The target is YjbR, an uncharacterized protein from Escherichia coli. The site considered here spans strands and loops together with helices near both ends of the chain, and the binder is an antibody Fv.

Target sequence: MTISELLQYCMAKPGAEQSVHNDWKATQIKVEDVLFAMVKEVENRPAVSLKTSPELAELLRQQHSDVRPSRHLNKAHWSTVYLDGSLPDSQIYYLVDASYQQAVNLLPEEKRKLLVQL

Starting design: VH: QVQLVQSGAEVKKPGASVKVSCKASGYTITIDYFHWVRQAPGQGLEWMGRIRPLFQSIKYAPRLQDRVTMTRDTSTSTVYMELSSLRSEDTAVYYCARERKKKIPTFYWGQGTTVTVSS VL: DVVMTQSPLSLPVTLGQPASISCKSSQSDFPYSFGGNLNWFQQRPGQSPRRLIYENSKLSSGVPDRFSGSGSGTDFTLKISRVEAEDVGVYYCMQNWQYPLTFGQGTRLEIK

Computed backbone of the complex, before any changes:
Amino acid sequence: MTISELLQYCMAKPGAEQSVHNDWKATQIKVEDVLFAMVKEVENRPAVSLKTSPELAELLRQQHSDVRPSRHLNKAHWSTVYLDGSLPDSQIYYLVDASYQQAVNLLPEEKRKLLVQL
Amino acid sequence: QVQLVQSGAEVKKPGASVKVSCKASGYTITIDYFHWVRQAPGQGLEWMGRIRPLFQSIKYAPRLQDRVTMTRDTSTSTVYMELSSLRSEDTAVYYCARERKKKIPTFYWGQGTTVTVSS
Amino acid sequence: DVVMTQSPLSLPVTLGQPASISCKSSQSDFPYSFGGNLNWFQQRPGQSPRRLIYENSKLSSGVPDRFSGSGSGTDFTLKISRVEAEDVGVYYCMQNWQYPLTFGQGTRLEIK
């Protein structure tokens, strides 16, 4: 999966907005100011940092060497996934969906209801 | 076809404020973005900011953020841009533009509103 | 802010001949932006702008295929394969990958 393909999938999520973080050479993707994906190259490889439960993050790291704790974000909740690694695209998309839902769950109910209209 | 209809021309004195409206006829507020862009006489285009009307999510150009306010009225499908503390250099045509970022992206402009700031 | 620099600023062209307009950005759009976020707009005399090209090279609906966009990174180009009288106006590039959104200075296309 390319960075462009991942960005396209993330940006299709209701309410998603992107912005470039020049200092980190990364693209942040948020829903109503809550971050759910950070996309950049790590060690010259395409990668995405996603929010997962600590239990799921640990399970994925045990099964795939291409899933690592985030360097820039809370390591207990954020994992970096290499897009060129062993994870199938469908599994990466599932992790994006899970991260997005966690971000939506942090929003006030009124904002969550507005996202359903999208 | 959705059309963007802006309010009429205005003449203002320095220090006053102006509020320009942009109505999207036949439009229901969705995930669209509404931009405000201005053009001084004989000059290029300057982006002022954008609003997502459904959420009132706003980004302002940093040069203008202390003087510009963008609002909306979902019941009338109208977005507004208000510029305060007007100066002669704010004389321009003010455009609203609707951007849709769906599978087939669109970017449509209103007719423009001339604002003249003169003493 | 991303500075967009267009050249030439004035472009006299003979009818039926090709035209090419350059736009350079002070920062790269790739690999950090979805889909290429460089737009081209045309403003005919006395009219509102209209978008010709989005995502670096994609033609907007209703725009003739004699218009094309290319480029990535910091260097972008708008081409008109055969200039027609209706193409007179000012052409702007605009970057859409980083706030604030920024336009180039404009290129005035005129018929010789």

Binder residues are marked heavy or light, and unmarked residues belong to the target. Numbering runs sequentially along each chain rather than by an antibody scheme. All structures and binding effects are model predictions, so experiments might show something different.

## Variant 1

Heavy I31M in CDR-H1, light G35H in CDR-L1 and light Q98Y in CDR-L3 leave predicted binding as poor as before. Neither this variant nor the starting design can be placed reliably on the target, so there are no contacts to compare. The starting design remains the working design.

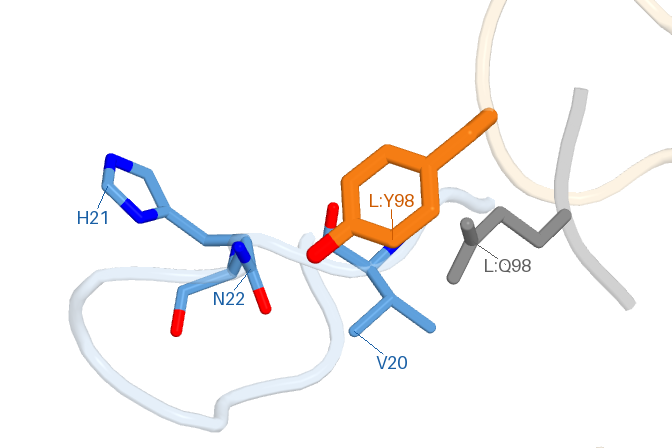
Light Q98Y is shown with V20, H21 and N22, with the old side chain gray, the new one orange and target residues blue. The close-ups each come from a single predicted structure, whose polar contacts are dashed; the text counts only contacts that most of the models share.

## Variant 2

With heavy T30A, heavy L54I and light Y32L, the modelled interface improves, and a defined binding mode emerges. Heavy I54 in CDR-H2 rests against the terminal L118, which heavy A30 in CDR-H1 grazes. In CDR-L1, light L32 lies against I3 and K40 and makes a backbone hydrogen bond to T27. Aliphatic side chains plausibly suit these partly nonpolar surfaces, although no single edit can be credited. All three enter the working design.

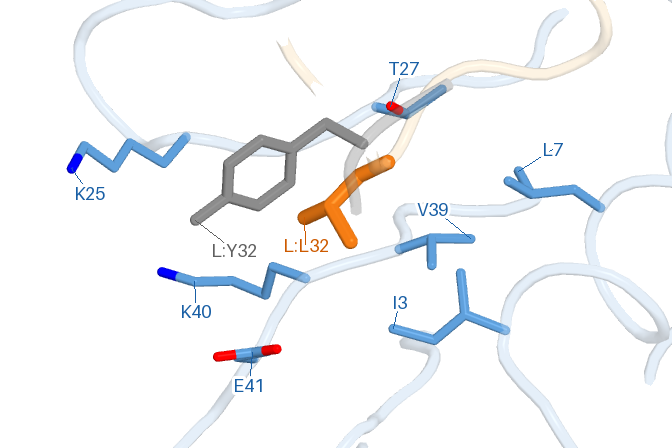
Light Y32L is shown with target residues including I3, T27, V39 and K40.

## Variant 3

Combining heavy Y33N, light F30S and light F34M gives a much poorer predicted binder, with no reliable placement. In the working design's CDR-L1, light F30 covers V20, K25 and A26, while light F34 meets the helical L7, Q8 and M11. Heavy Y33 in CDR-H1 only brushes M11, A16 and E17. Removing three aromatic rings at once probably costs too much packing, and the edits are dropped.

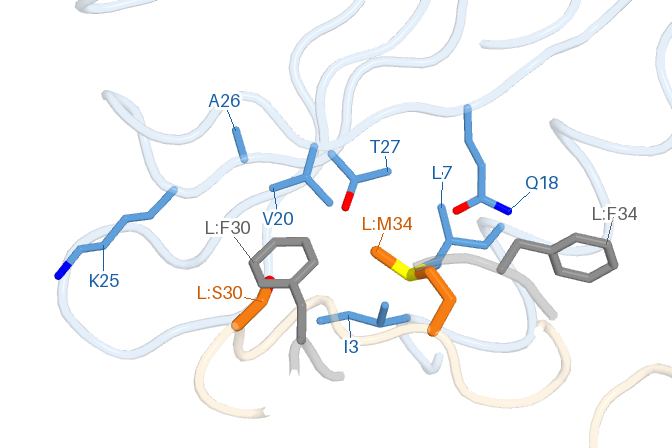
Light F34M and light F30S are shown with target residues including L7, Q18, V20 and K25.

## Variant 4

Heavy R50I, heavy F55K and light F34M are predicted to impair binding severely and are not kept. The defined binding mode disappears. In CDR-H2, isoleucine cannot reproduce the salt bridge from heavy R50 to E17, and lysine places a charge where heavy F55 lies among E32, K111, L114 and L115. Either change could be responsible, as could the altered helix contact at light position 34.

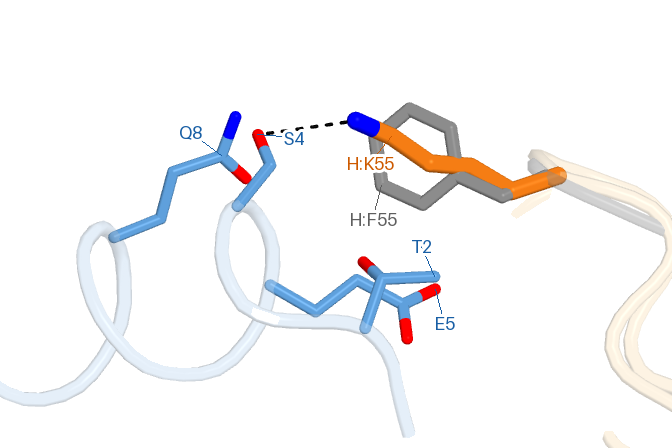
Heavy F55K is shown with T2, S4, E5 and Q8, with the old binder superposed on the new pose.

## Variant 5

Heavy A30I, heavy I31D and light P31I are predicted to improve binding greatly, and all are carried forward. Light I31 reaches the strand residue T27, whereas the proline has no stable contact. Heavy D31 still lies against L118, and heavy I30 gives up a marginal contact there.

The binder also shifts. Heavy Y33 now contacts and hydrogen-bonds to E17. Heavy R52 in CDR-H2 trades its E17 salt bridge and A16 backbone hydrogen bond for a salt bridge to E32, and heavy K103 leaves Q8. The gain may owe as much to this rearrangement as to the new side chains' own contacts.

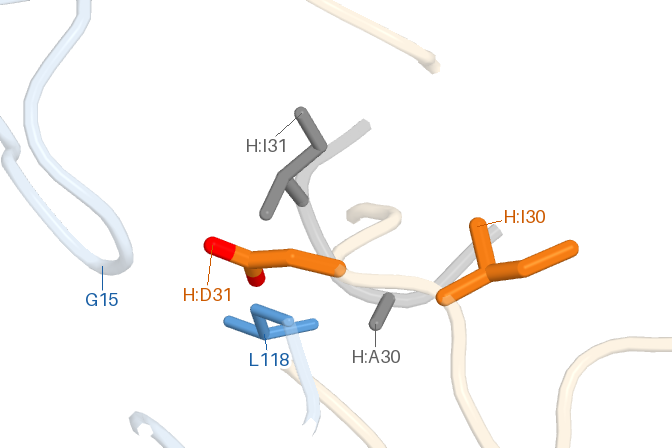
Heavy I31D and heavy A30I are shown with G15 and L118.

## Variant 6

After heavy F55H, light I31T and light L32H, the modelled interface deteriorates sharply, leaving no dependable placement. Each edit makes a hydrophobic position more polar: heavy F55 against G15, E32, L114 and L115, light I31 against T27, and light L32 at the edge of L7 and T27. Weaker nonpolar packing is a likely cause. The working design is unchanged.

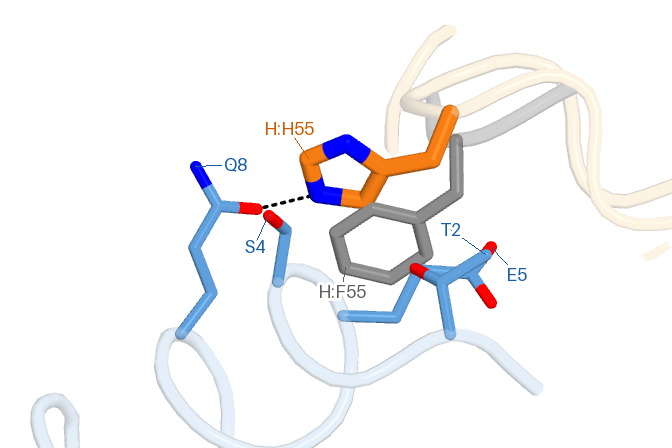
Heavy F55H is shown with T2, S4, E5 and Q8, with the old binder superposed on the new pose.

## Variant 7

The set of heavy K102F, light F30D and light L101Y is predicted to be highly damaging and is discarded. Heavy K102 in CDR-H3 hydrogen-bonds to the K13 backbone, whereas phenylalanine instead leans on M11 and A12. Light D30 gains only glancing contacts with V20 and N22, and light position 101 makes no stable contact with either side chain. The binder shifts, bringing heavy I30 onto Q117 and L118 but breaking the hydrogen bonds from heavy Y33 to E17 and heavy R52 to G15. The added packing apparently cannot replace these polar anchors.

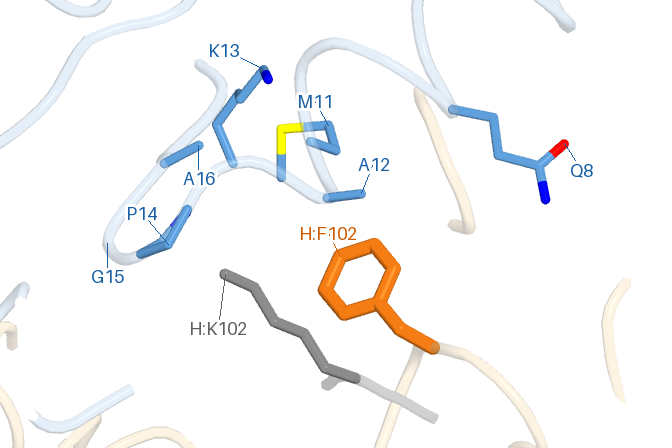
Heavy K102F is shown with target residues including M11, A12 and K13.

## Variant 8

Heavy F34M alone gives a slightly better predicted binder and joins the working design. Neither side chain at this CDR-H1 position makes a lasting target contact. Elsewhere, heavy K101 gains a salt bridge to E17 and light L32 settles against I3, suggesting an indirect effect through small loop adjustments.

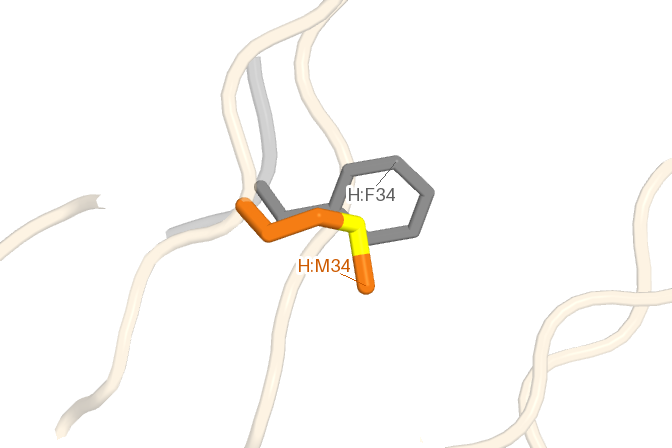
Heavy F34M is shown, with no target residue near enough to be drawn.

## Variant 9

Heavy K102G, light F30D and light Y99F together are predicted to impair binding strongly, so none is retained. Glycine loses the hydrogen bonds from heavy K102 to the M11 and K13 backbone. Light F30 now spans V20, N22 and K25, of which aspartate keeps only V20. In CDR-L3, light F99 lacks the tyrosine hydroxyl and loses both the hydrogen bond and the packing with E17. Heavy R52 gains a salt bridge to E17, but those of heavy K59 to D33 and heavy K101 to E17 disappear. Any of the edits could contribute.

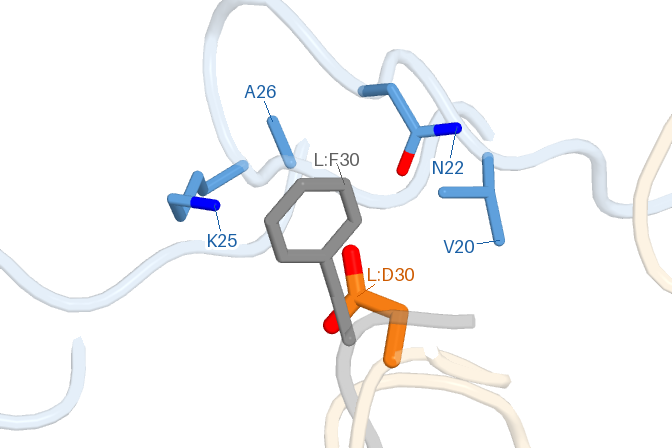
Light F30D is shown with V20, N22, K25 and A26.

## Variant 10

With heavy I30Y, heavy R52V and light W97Y, the Fv is a far poorer predicted binder and has no well-defined position. Valine cannot supply the E32 salt bridge or the G15 backbone hydrogen bond of heavy R52. Light W97 in CDR-L3 lies against V20 and pairs with it backbone to backbone, an arrangement the smaller ring may support less well. Heavy I30 only skims L118. The edits are set aside.

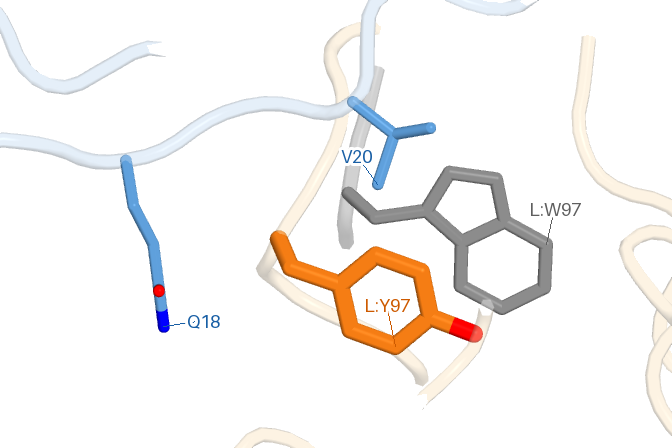
Light W97Y is shown with Q18 and V20.

## Variant 11

Light S33G and light F34V are predicted to be advantageous, and both are adopted. Glycine sheds the serine's faint contacts with L7, Q18, V20 and T27. Light F34 contacts L7 and Q8 and makes a backbone hydrogen bond to Q18, while valine instead sits against I3, S4 and L7. A more flexible loop bearing a compact hydrophobic residue may fit the start of this helix better. The gain comes despite losing the salt bridge from heavy K101 to E17.

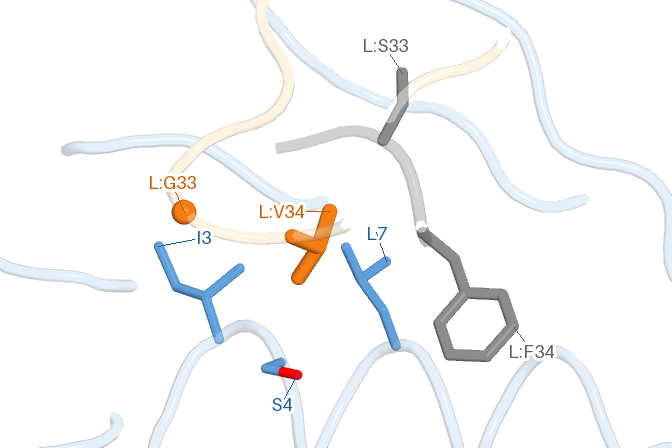
Light F34V and light S33G are shown with I3, S4 and L7, with the old binder superposed on the new pose.

## Variant 12

On introducing heavy F55V and light S28L, the modelled interface deteriorates greatly, and the placement becomes unreliable. Light S28 in CDR-L1 only grazes V20, whereas heavy F55 nestles among E32, K111, L114 and L115. Valine may be too small to fill that space, though the paired edit leaves this uncertain. Neither is kept.

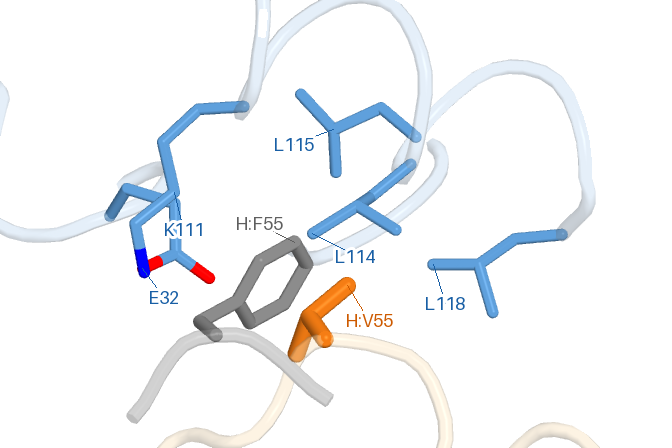
Heavy F55V is shown with E32, K111, L114, L115 and L118.

## Variant 13

Heavy I30Y, heavy K59N and light Y99H are predicted to be very damaging, and the working design stands. Neutral asparagine loses the salt bridge from heavy K59 in CDR-H2 to D33. Light H99 scarcely reaches E17, without the tyrosine's hydrogen bond, and heavy Y30 loses a faint L118 contact. Hydrogen bonds from heavy Y33 to E17 and heavy K102 to M11 and K13 also vanish. New links from heavy R52 to E17 and heavy K102 to A16 seem insufficient to compensate.

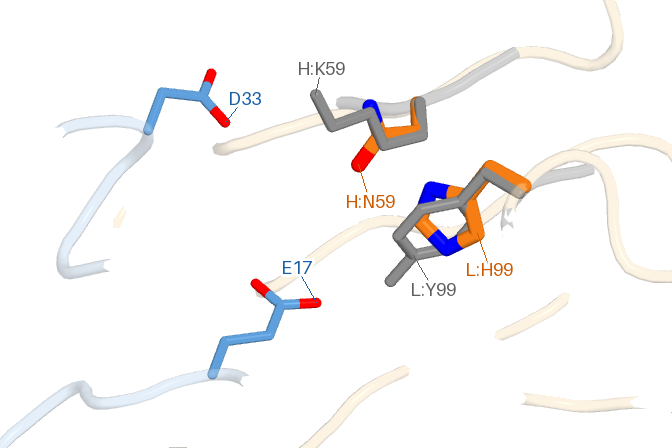
Light Y99H and heavy K59N are shown with E17 and D33.

## Variant 14

The single edit heavy S57V is predicted to impair binding drastically and is rejected. Heavy S57 in CDR-H2 hydrogen-bonds to E32, and with valine no trustworthy binding mode remains. Replacing the hydroxyl with a branched nonpolar group probably both removes that bond and crowds the carboxylate.

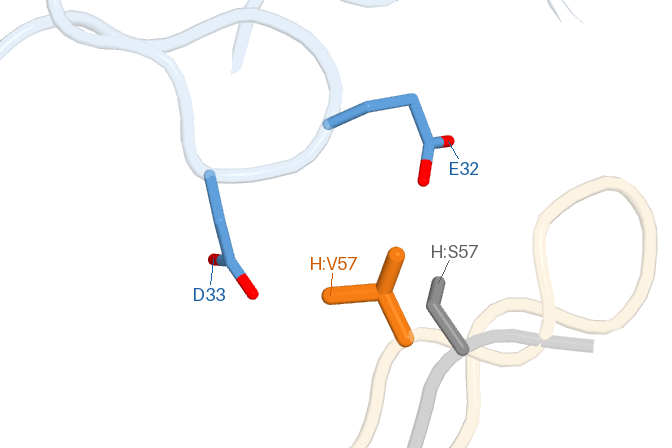
Heavy S57V is shown with E32 and D33.

## Variant 15

Light F30E yields a poorer predicted binder and is not carried forward. Glutamate holds none of the ring's contacts with V20, N22 and K25, despite the lysine's opposite charge. Light I31 gains contacts with K25, A26 and K40, while light L32 leaves V39. This patch appears to reward a broad nonpolar face more than charge pairing.

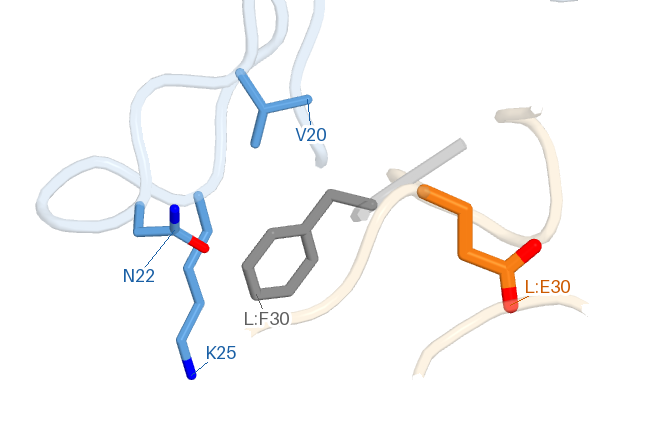
Light F30E is shown with V20, N22 and K25.

## Final design and target preferences

Variant 11 is the best design overall and a far better predicted binder than the start, with a confidently modelled interface. It carries heavy T30I, I31D, F34M and L54I, and light P31I, Y32L, S33G and F34V.

Final design: VH: QVQLVQSGAEVKKPGASVKVSCKASGYTIIDDYMHWVRQAPGQGLEWMGRIRPIFQSIKYAPRLQDRVTMTRDTSTSTVYMELSSLRSEDTAVYYCARERKKKIPTFYWGQGTTVTVSS VL: DVVMTQSPLSLPVTLGQPASISCKSSQSDFILGVGGNLNWFQQRPGQSPRRLIYENSKLSSGVPDRFSGSGSGTDFTLKISRVEAEDVGVYYCMQNWQYPLTFGQGTRLEIK

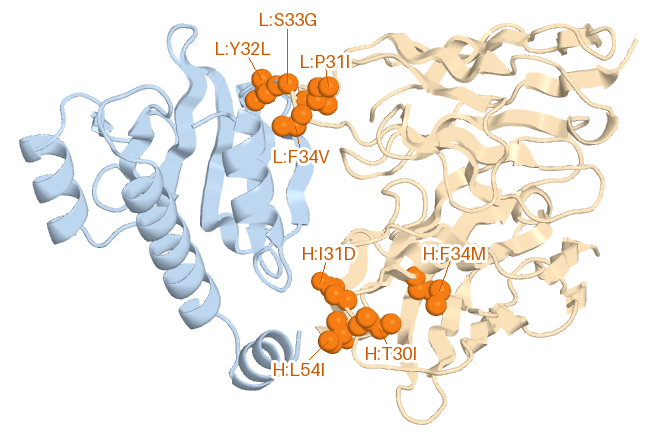
The final complex is shown with the target pale blue, the binder pale orange and side chains that differ from the start as orange spheres.

The predictions favor a polar center flanked by hydrophobic contacts. The target's acidic residues take positive charges and hydroxyls: heavy R50, heavy Y33 and light Y99 at E17, heavy R52 and heavy S57 at E32, and heavy K59 at D33. Heavy K102 hydrogen-bonds to the M11 and K13 backbone.

On one flank, aromatic heavy F55 and aliphatic heavy I54 cover the C-terminal leucines. On the other, aromatic light F30 and light W97 meet V20, light Q27 hydrogen-bonds to N22, and aliphatic light L32 and light V34, separated by glycine, fit the N-terminal helix.

Single edits argue most directly against a branched nonpolar residue at heavy position 57 or an acid at light position 30. Combined edits suggest also avoiding smaller or more polar replacements for heavy F55, and any removal of the charges and hydroxyls that make up the final polar center.